Fitting a minibinder to a PaaI family thioesterase

An exposed β-sheet poses a chemical problem when it mixes nonpolar and charged side chains: a binder must cover the first kind without stripping water from the second and leaving them unpaired. The target here, a PaaI family thioesterase from Roseobacteraceae, presents such a surface to a helical minibinder of 88 residues. All structures and binding effects described here are predicted by computation, and none is measured.

Target sequence: MTPFEFAQTVFDAQPFTRDLGAELLEASADGVVVALDLAPRHLQQHGIVHGGVLSAMADIALAFAGGLAMGSDAVTSEFKINYIRPVTGAGLLVRAEALGVTKRQAVVQARVFAGEALCCVAQGTIIRV

Starting binder: MSSAREVFERLMRLFFNELRPKAERGRFSLSEIESRVRKIFEQGKARDPSFTAREARDFALGVIDEVLPDLPRVRERLSRLVREVLAD

Here is the predicted structure of the unmutated complex.
């Protein structure tokens, strides 16, 4: 089973992630890419993407990138996100990669894109379970 | 679920969008670009063996023109690289 096939199995088993509509595009020890096609349910009251959707996408990508880098089941301990600009459009792509890995934790960074625009940067700590 | 073509297109577009600021500064590696383009194509073929080098090449060439409109020499170099890496 490839790292991608394993990650896909875990990804597909998450009810929250399925309900959100996220899709795993790439996954290895070197990082992940997660996509979301935007729908009206992702929007806040003024028609831009809800910050909770952006933070959820970042968290998913951080956790998978950290777990794959450690080769372990993992959870997010903490992360910070900066919302750089409001998001509209058809979809999101999140790229995440580990910056530093130990046996028990990974420090991971994620970048959220809407089309060509960088909309969020996040960094967090992913811990082995 | 996205098709192999759709996944390839999203990954390739992400890559060239991330490359653009490096290309504007003249700070890019042709060998790293070749490696990434080949990896994305091989992932697409692994998902669907009927996905062809021609489809991948045509899309990648279009993205290069779209993302790097003001860098004609860089576009020419990258277009040659894509044609070589994704040859029939």
């Amino acid at each position: 089973m490839t790292p991608f096939e394993f990650a896909q199995t875990v990804f597909d088993a998450q009810p929250f992630t399925r309900d959100l509509g996220a899709e795993l595009l790439e996954a290895s020890a070197d990082g992940v890419v997660v996509a979301l096609d935007l729908a009206p349910r992702h929007l806040q009251q003024h028609g831009i993407v809800h910050g909770g959707v952006l933070s959820a996408m970042a968290d998913i990508a951080l956790a998978f990138a950290g777990g794959l880098a450690m080769g372990s089941d993992a959870v997010t301990s903490e992360f910070k996100i900066n919302y750089i600009r409001p998001v509209t459009g058809a979809g999101l792509l999140v790229r995440a990669e580990a910056l530093g890995v130990t046996k028990r934790q990974a420090v991971v960074q994620a970048r959220v894109f809407a089309g060509e625009a960088l909309c969020c940067v996040a960094q967090g700590t992913i811990i082995r379970v | 679920m996205s098709s192999a073509r759709e996944v390839f297109e999203r990954l390739m577009r992400l890559f060239f969008n991330e490359l653009r600021p490096k290309a504007e500064r003249g700070r890019f590696s042709l060998s790293e670009i070749e490696s990434r383009v080949r990896k994305i194509f091989e992932q697409g073929k692994a998902r669907d063996p009927s996905f062809t080098a021609r489809e991948a090449r045509d899309f990648a060439l279009g993205v290069i023109d779209e993302v790097l409109p003001d860098l004609p020499r860089v576009r020419e170099r990258l277009s040659r690289l894509v044609r070589e890496v994704l040859a029939d």

In the starting model, the binder's first helix lies across target Leu25, Val33, Leu93 and Phe113, while its second runs past target Glu26. Each round makes one or more replacements in the incumbent, the best design so far.

1. The binder receives glutamate in place of Arg10, a first-helix residue that rests on target Leu25 and Leu93 and forms a salt bridge with Asp37. Our model suggests that this greatly hinders recognition of the target, so arginine stays. No reliable complex emerges, probably because an attraction to Asp37 becomes a repulsion.

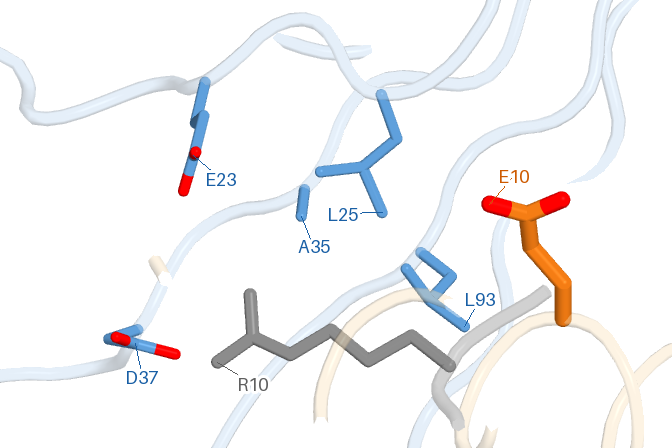
Glutamate (orange) in place of binder Arg10 (gray), overlaid on the incumbent's pose, with target Leu25, Asp37 and Leu93 in blue. The close-ups each come from a single predicted structure, whose polar contacts are dashed; only those that persist from model to model count as bonds in the text.

2. Arginine goes in place of Ser2, aspartate in place of Asn17 and leucine in place of Lys39. On the target, the serine hydrogen-bonds to Glu23, the asparagine lies against Glu116, and the lysine grazes Glu26, Ser28 and Asp30. The predicted effect on binding is strongly detrimental, and the incumbent stands. The variant's placement is uncertain, and no single replacement can be blamed.

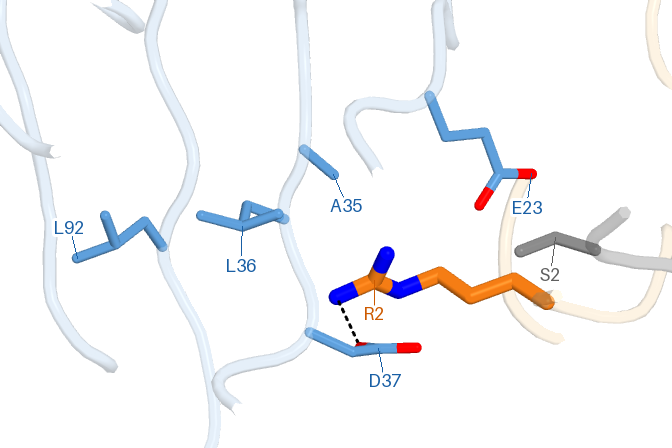
Arginine in place of binder Ser2, with target Glu23, Ala35 and Asp37.

3. This round puts asparagine in place of Leu14, arginine in place of Lys39 and alanine in place of Arg47. The leucine covers target Val33, Arg95 and Phe113, the lysine is peripheral, and Arg47 meets target Phe4 and the Leu25 backbone. Bearing these replacements, the binder is expected to bind far less strongly, and they are dropped. No dependable arrangement is found. Lost nonpolar cover and a lost backbone hydrogen bond are both plausible causes.

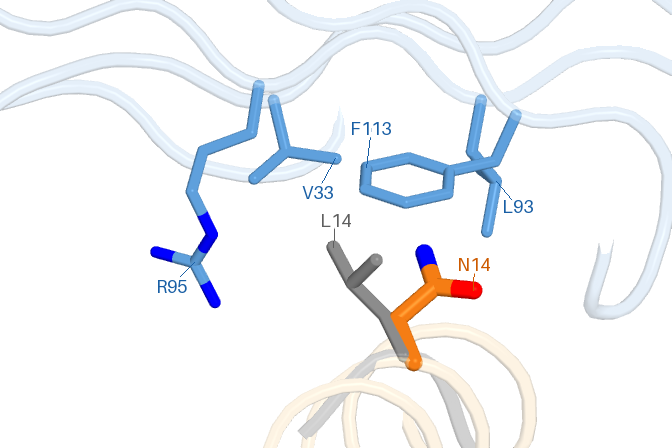
Asparagine in place of binder Leu14, overlaid on the incumbent's pose, with target Val33, Arg95 and Phe113.

4. Asparagine is tried in place of Arg36, which extends from the second helix to pair with target Glu26, close to the like charge of target Arg95. Compared with the incumbent, the variant shows a predicted loss of affinity and is set aside. Asn36 makes no lasting contact, although binder Lys39 takes up Glu26 and binder Leu11 reaches Leu25. The original salt bridge seems worth more than relief from the nearby positive charge.

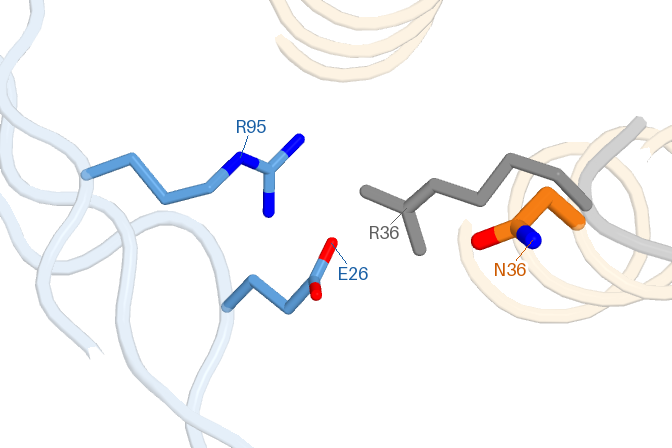
Asparagine in place of binder Arg36, with target Glu26 and Arg95.

5. Next comes glutamate in place of the same Arg36, the partner of target Glu26. Relative to the incumbent, this variant is predicted to bind much worse, so arginine remains. The complex is poorly defined. An acid could in principle pair with target Arg95, but repulsion from Glu26 apparently dominates.

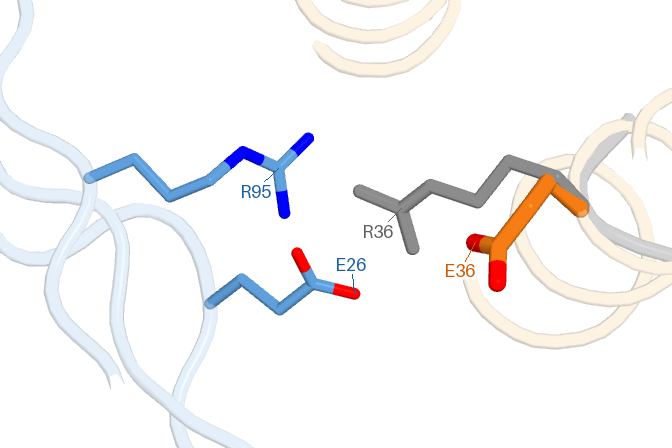
Glutamate in place of binder Arg36, overlaid on the incumbent's pose, with target Glu26 and Arg95.

6. The binder takes arginine in place of Met1, a terminal residue that only brushes target Glu23. Our model suggests that this enhances recognition, and the variant becomes the incumbent. Arg1 forms a salt bridge with target Asp12, the likely source of the gain. Elsewhere, binder Gln43 trades its packing against Glu26 for a hydrogen bond to the Leu25 backbone, and binder Val7 eases away from Leu25.

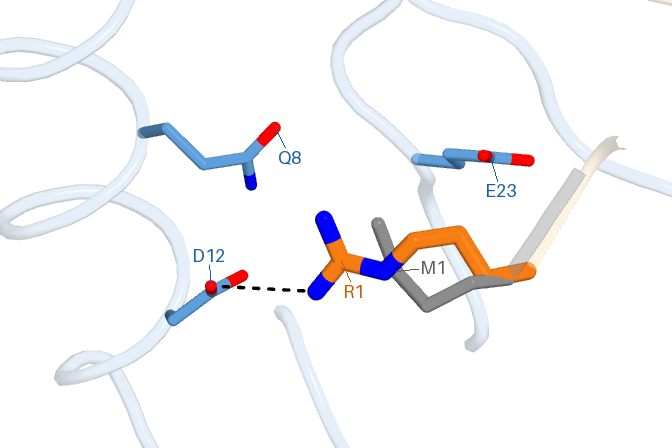
Arginine in place of binder Met1, with target Gln8, Asp12 and Glu23.

7. Aspartate goes in place of Glu18, a first-helix residue that both lies along target Arg95 and pairs with its charge. The computed effect on binding is detrimental, and glutamate is kept. Asp18 preserves the salt bridge but loses the packing, which suggests that glutamate's extra methylene matters even when the charge is unchanged.

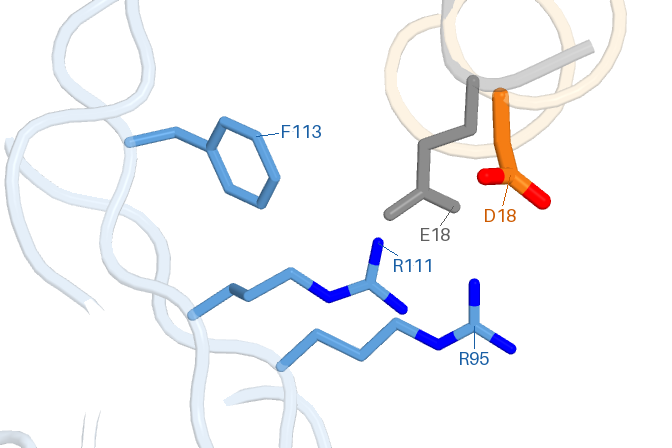
Aspartate in place of binder Glu18, with target Arg95, Arg111 and Phe113.

8. This round combines methionine in place of Arg1, threonine in place of Val7 and glutamate in place of Asn17. The old residues respectively pair with target Asp12, skim Leu25 and rest against Glu116. So altered, the binder is predicted to bind far less strongly, and the incumbent holds. Its new contacts cannot be assigned, but losing a salt bridge and setting an acid beside Glu116 could each contribute.

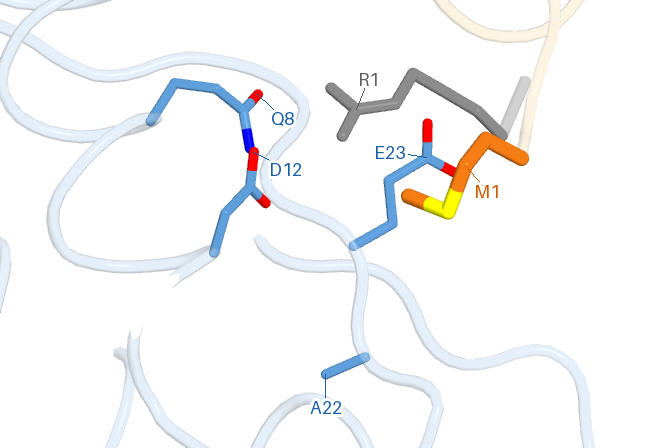
Methionine in place of binder Arg1, overlaid on the incumbent's pose, with target Gln8, Asp12 and Glu23.

9. Asparagine enters in place of Arg1, aspartate in place of Arg36 and histidine in place of Lys39. In the incumbent these pair with target Asp12, Glu26 and Asp30 respectively, and the lysine also hydrogen-bonds to Ser28. The variant shows a large computed loss of affinity and is discarded. It finds no convincing position, plausibly because three acidic groups lose their positive partners at once.

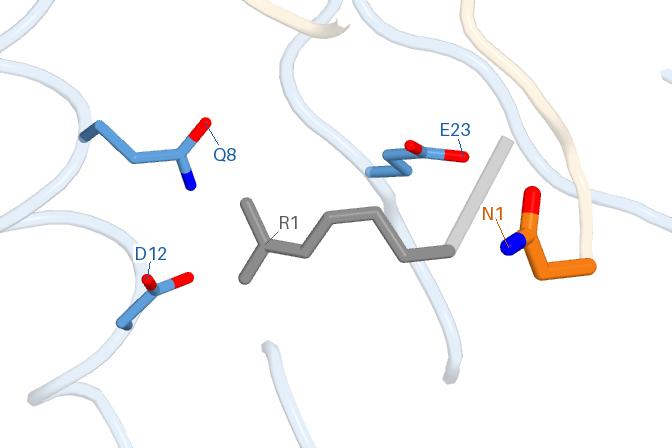
Asparagine in place of binder Arg1, overlaid on the incumbent's pose, with target Gln8, Asp12 and Glu23.

10. Glutamate is tried in place of Arg47, a second-helix residue that now pairs with target Glu23 and hydrogen-bonds to the Leu24 backbone. Relative to the incumbent, the variant is expected to bind worse, so arginine stays. Glu47 holds nothing steadily, though binder Val7 returns to Leu25. The likely reason is that a carboxylate can neither pair with an acid nor donate a hydrogen bond.

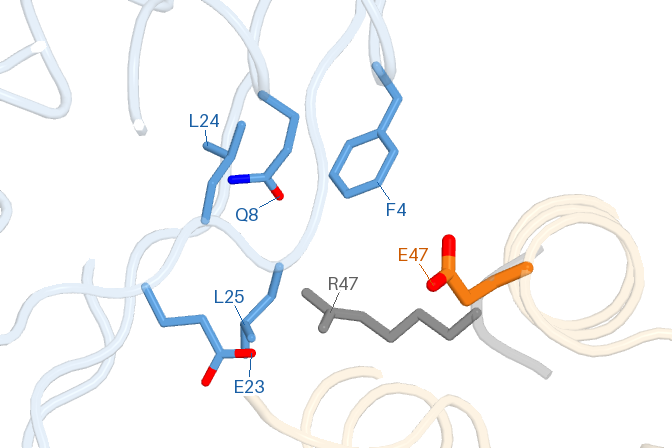
Glutamate in place of binder Arg47, with target Phe4, Glu23, Leu24 and Leu25.

11. The binder receives leucine in place of Ile40, a second-helix residue with no persistent target contact. Our model suggests that this enhances recognition, and it is carried forward. Leu40 only grazes target Glu26. Binder Val7 settles on Leu25 and binder Glu18 on Phe113, while binder Gln43 exchanges its Leu25 hydrogen bond for one to Glu26 and binder Arg47 releases Glu23 and Leu24. These mixed changes do not clearly explain the gain, though the helices may sit differently.

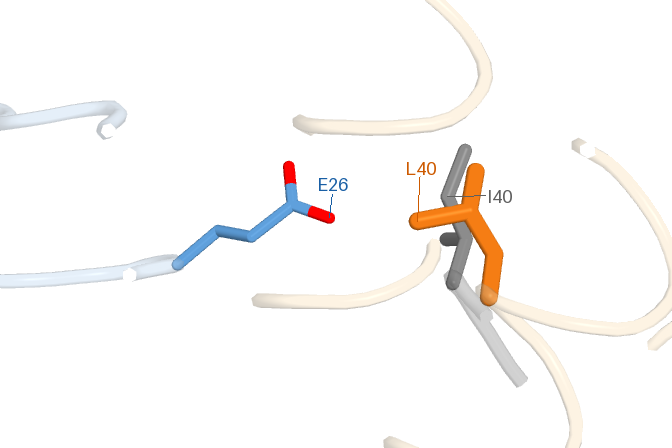
Leucine in place of binder Ile40, with target Glu26.

12. Histidine goes in place of both Arg1 and Lys39, and glutamine in place of Arg10. The old residues form salt bridges with target Asp12, Asp30 and Asp37 respectively, and Arg10 also covers target Leu25. The predicted effect is strongly detrimental, leaving the incumbent unchanged. No trustworthy complex results, perhaps because largely neutral side chains cannot sustain those ion pairs.

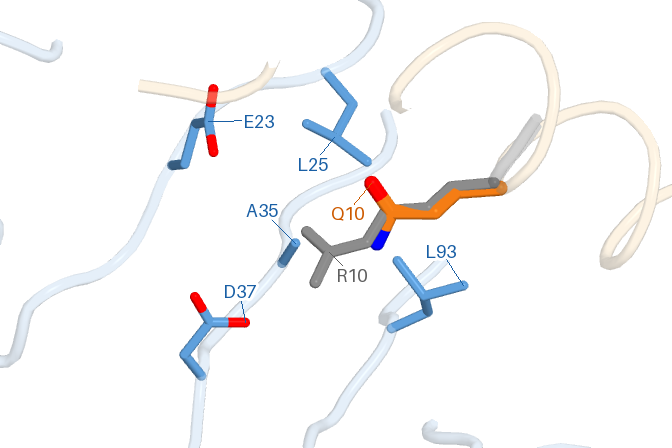
Glutamine in place of binder Arg10, with target Leu25, Asp37 and Leu93.

13. This round puts tyrosine in place of Lys39, the salt-bridge partner of target Asp30. Bearing tyrosine, the binder is predicted to bind less strongly, and lysine is retained. The ring merely skims target Glu26, binder Gln43 loses its hold on that residue, and binder Arg36 comes near the like charge of target Arg95. Aromatic bulk seems to offer little in return for the polar contacts lost.

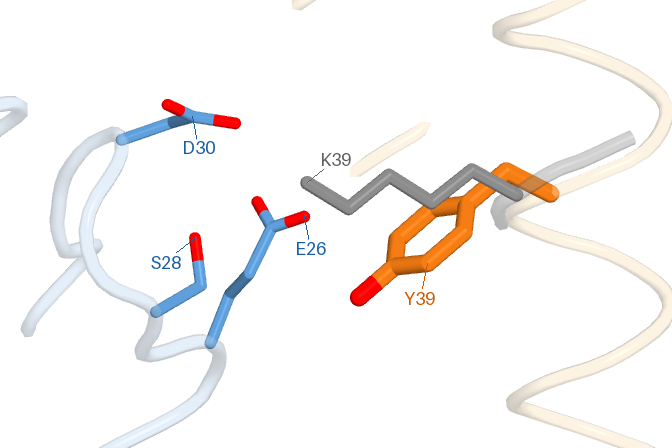
Tyrosine in place of binder Lys39, with target Glu26, Ser28 and Asp30.

14. Lysine enters in place of Leu14, tyrosine in place of Arg36 and valine in place of Leu40. Leu14 covers target Val33, Arg95 and Phe113, while Arg36 pairs with target Glu26 and Leu40 brushes it. Against the incumbent, the variant shows a large predicted loss of affinity and is dropped. Its binding geometry is unresolved. A positive charge on a nonpolar patch beside Arg95 is one suspect, and the missing salt bridge is another.

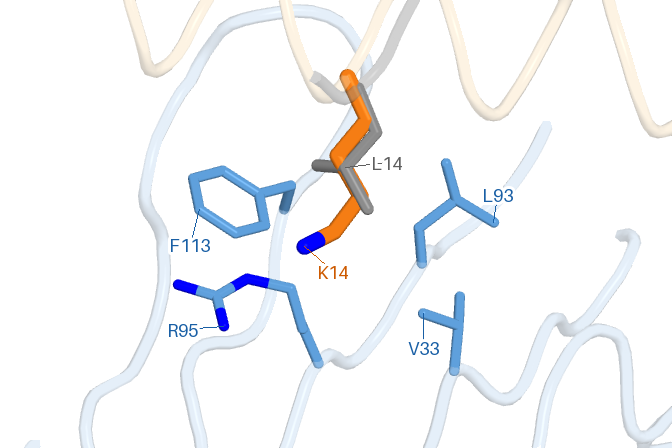
Lysine in place of binder Leu14, overlaid on the incumbent's pose, with target Val33, Arg95 and Phe113.

15. The binder takes methionine in place of Arg1, proline in place of Ser2 and tyrosine in place of Gln43. The arginine pairs with target Asp12, the serine hydrogen-bonds to Glu23 through backbone and side chain, and the glutamine lies against and hydrogen-bonds to Glu26. This variant is expected to bind much worse than the incumbent, which stays. It cannot be placed reliably. Proline's lack of a hydrogen-bond donor is one of several possible causes.

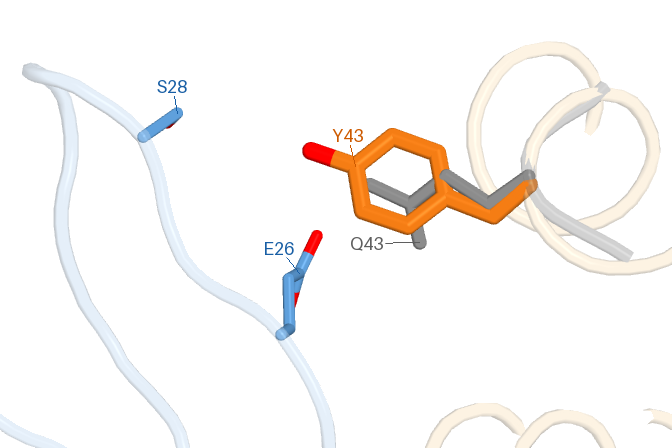
Tyrosine in place of binder Gln43, overlaid on the incumbent's pose, with target Glu26 and Ser28.

16. This round combines tyrosine in place of Ser2, valine in place of Leu14 and arginine in place of Glu66. The serine hydrogen-bonds to target Glu23, the leucine covers Val33, Arg95 and Phe113, and the glutamate, on the third helix, has no regular partner. Our model suggests that the set enhances recognition, and all three are carried forward. Tyr2 spreads over target Glu23, Leu25, Ala35 and Asp37, hydrogen-bonding to the last. Val14 sits on target Leu93 and Arg95, and Arg66 takes over the salt bridge to target Glu116 from binder Arg20. Binder Arg1 moves from Asp12 to Glu23, and binder Arg13 reaches Leu93. Broader cover and the new ion pair may both help, but their shares cannot be separated.

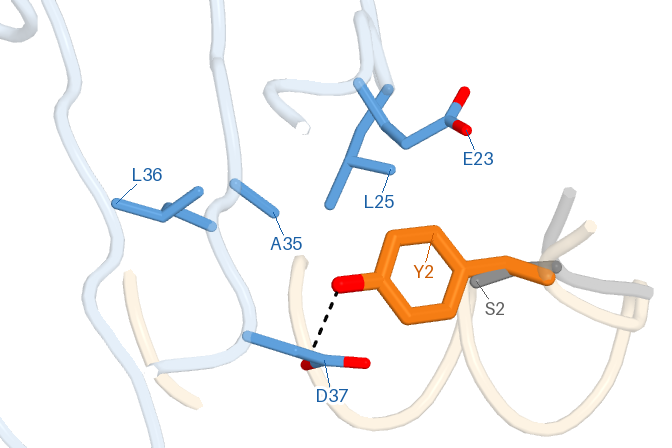
Tyrosine in place of binder Ser2, with target Glu23, Leu25, Ala35 and Asp37.

17. Glutamate is tried in place of Tyr2, which spans target Glu23, Leu25, Ala35 and Asp37. The computed effect on binding is strongly detrimental, so tyrosine remains. No credible complex forms, probably because the replacement removes the ring and also sets a negative charge between two acids.

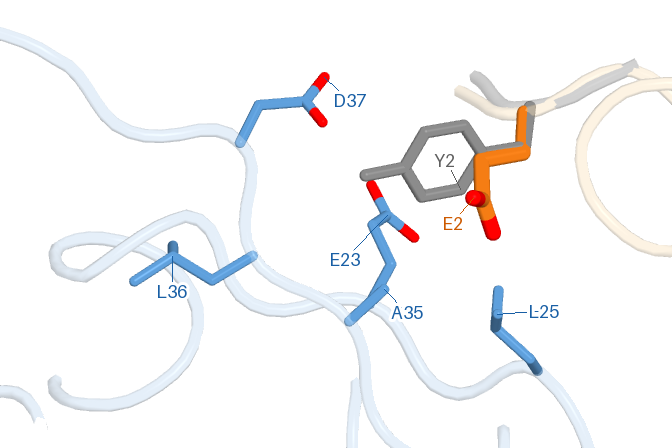
Glutamate in place of binder Tyr2, overlaid on the incumbent's pose, with target Glu23, Leu25 and Asp37.

The best design overall is that of round 16, which differs from the start by Arg1, Tyr2, Val14, Leu40 and Arg66. It is predicted to bind far better than the starting binder, and its interface is modelled with confidence.

Final binder: RYSAREVFERLMRVFFNELRPKAERGRFSLSEIESRVRKLFEQGKARDPSFTAREARDFALGVIDRVLPDLPRVRERLSRLVREVLAD

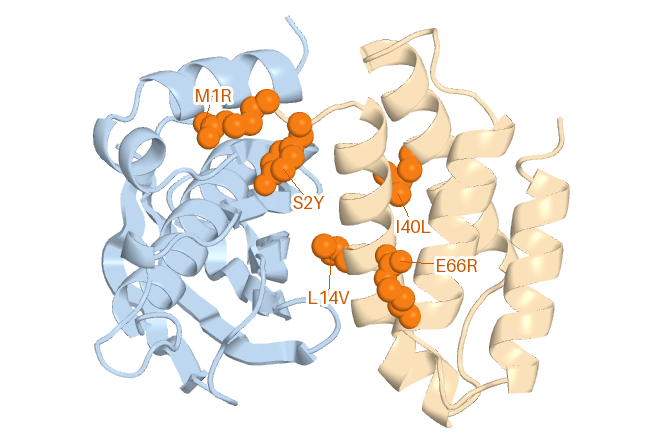
The final complex, with the target pale blue, the binder pale orange and the side chains that differ from the start as orange spheres.

For this target, the predictions favor a nonpolar center bordered mostly by positive charge. Binder Val7, Leu11 and Val14, helped by the Tyr2 ring and the stems of Arg10 and Arg13, cover target Leu25, Val33 and Leu93. Around them, binder Arg10 pairs with Asp37, Arg36 with Glu26, Arg1 with Glu23 and Arg66 with Glu116, while binder Gln43 and Arg47 supply hydrogen bonds. Position 18 is the exception, favoring an acid long enough to lie along target Arg95. Leucine is preferred to isoleucine at position 40, and lysine to tyrosine at 39.

The predictions most clearly disfavor acids at binder positions 2, 10, 36 and 47, each of which lies near a target carboxylate. Polar or charged side chains at position 14 also look unsuitable, although that evidence comes only from combined replacements.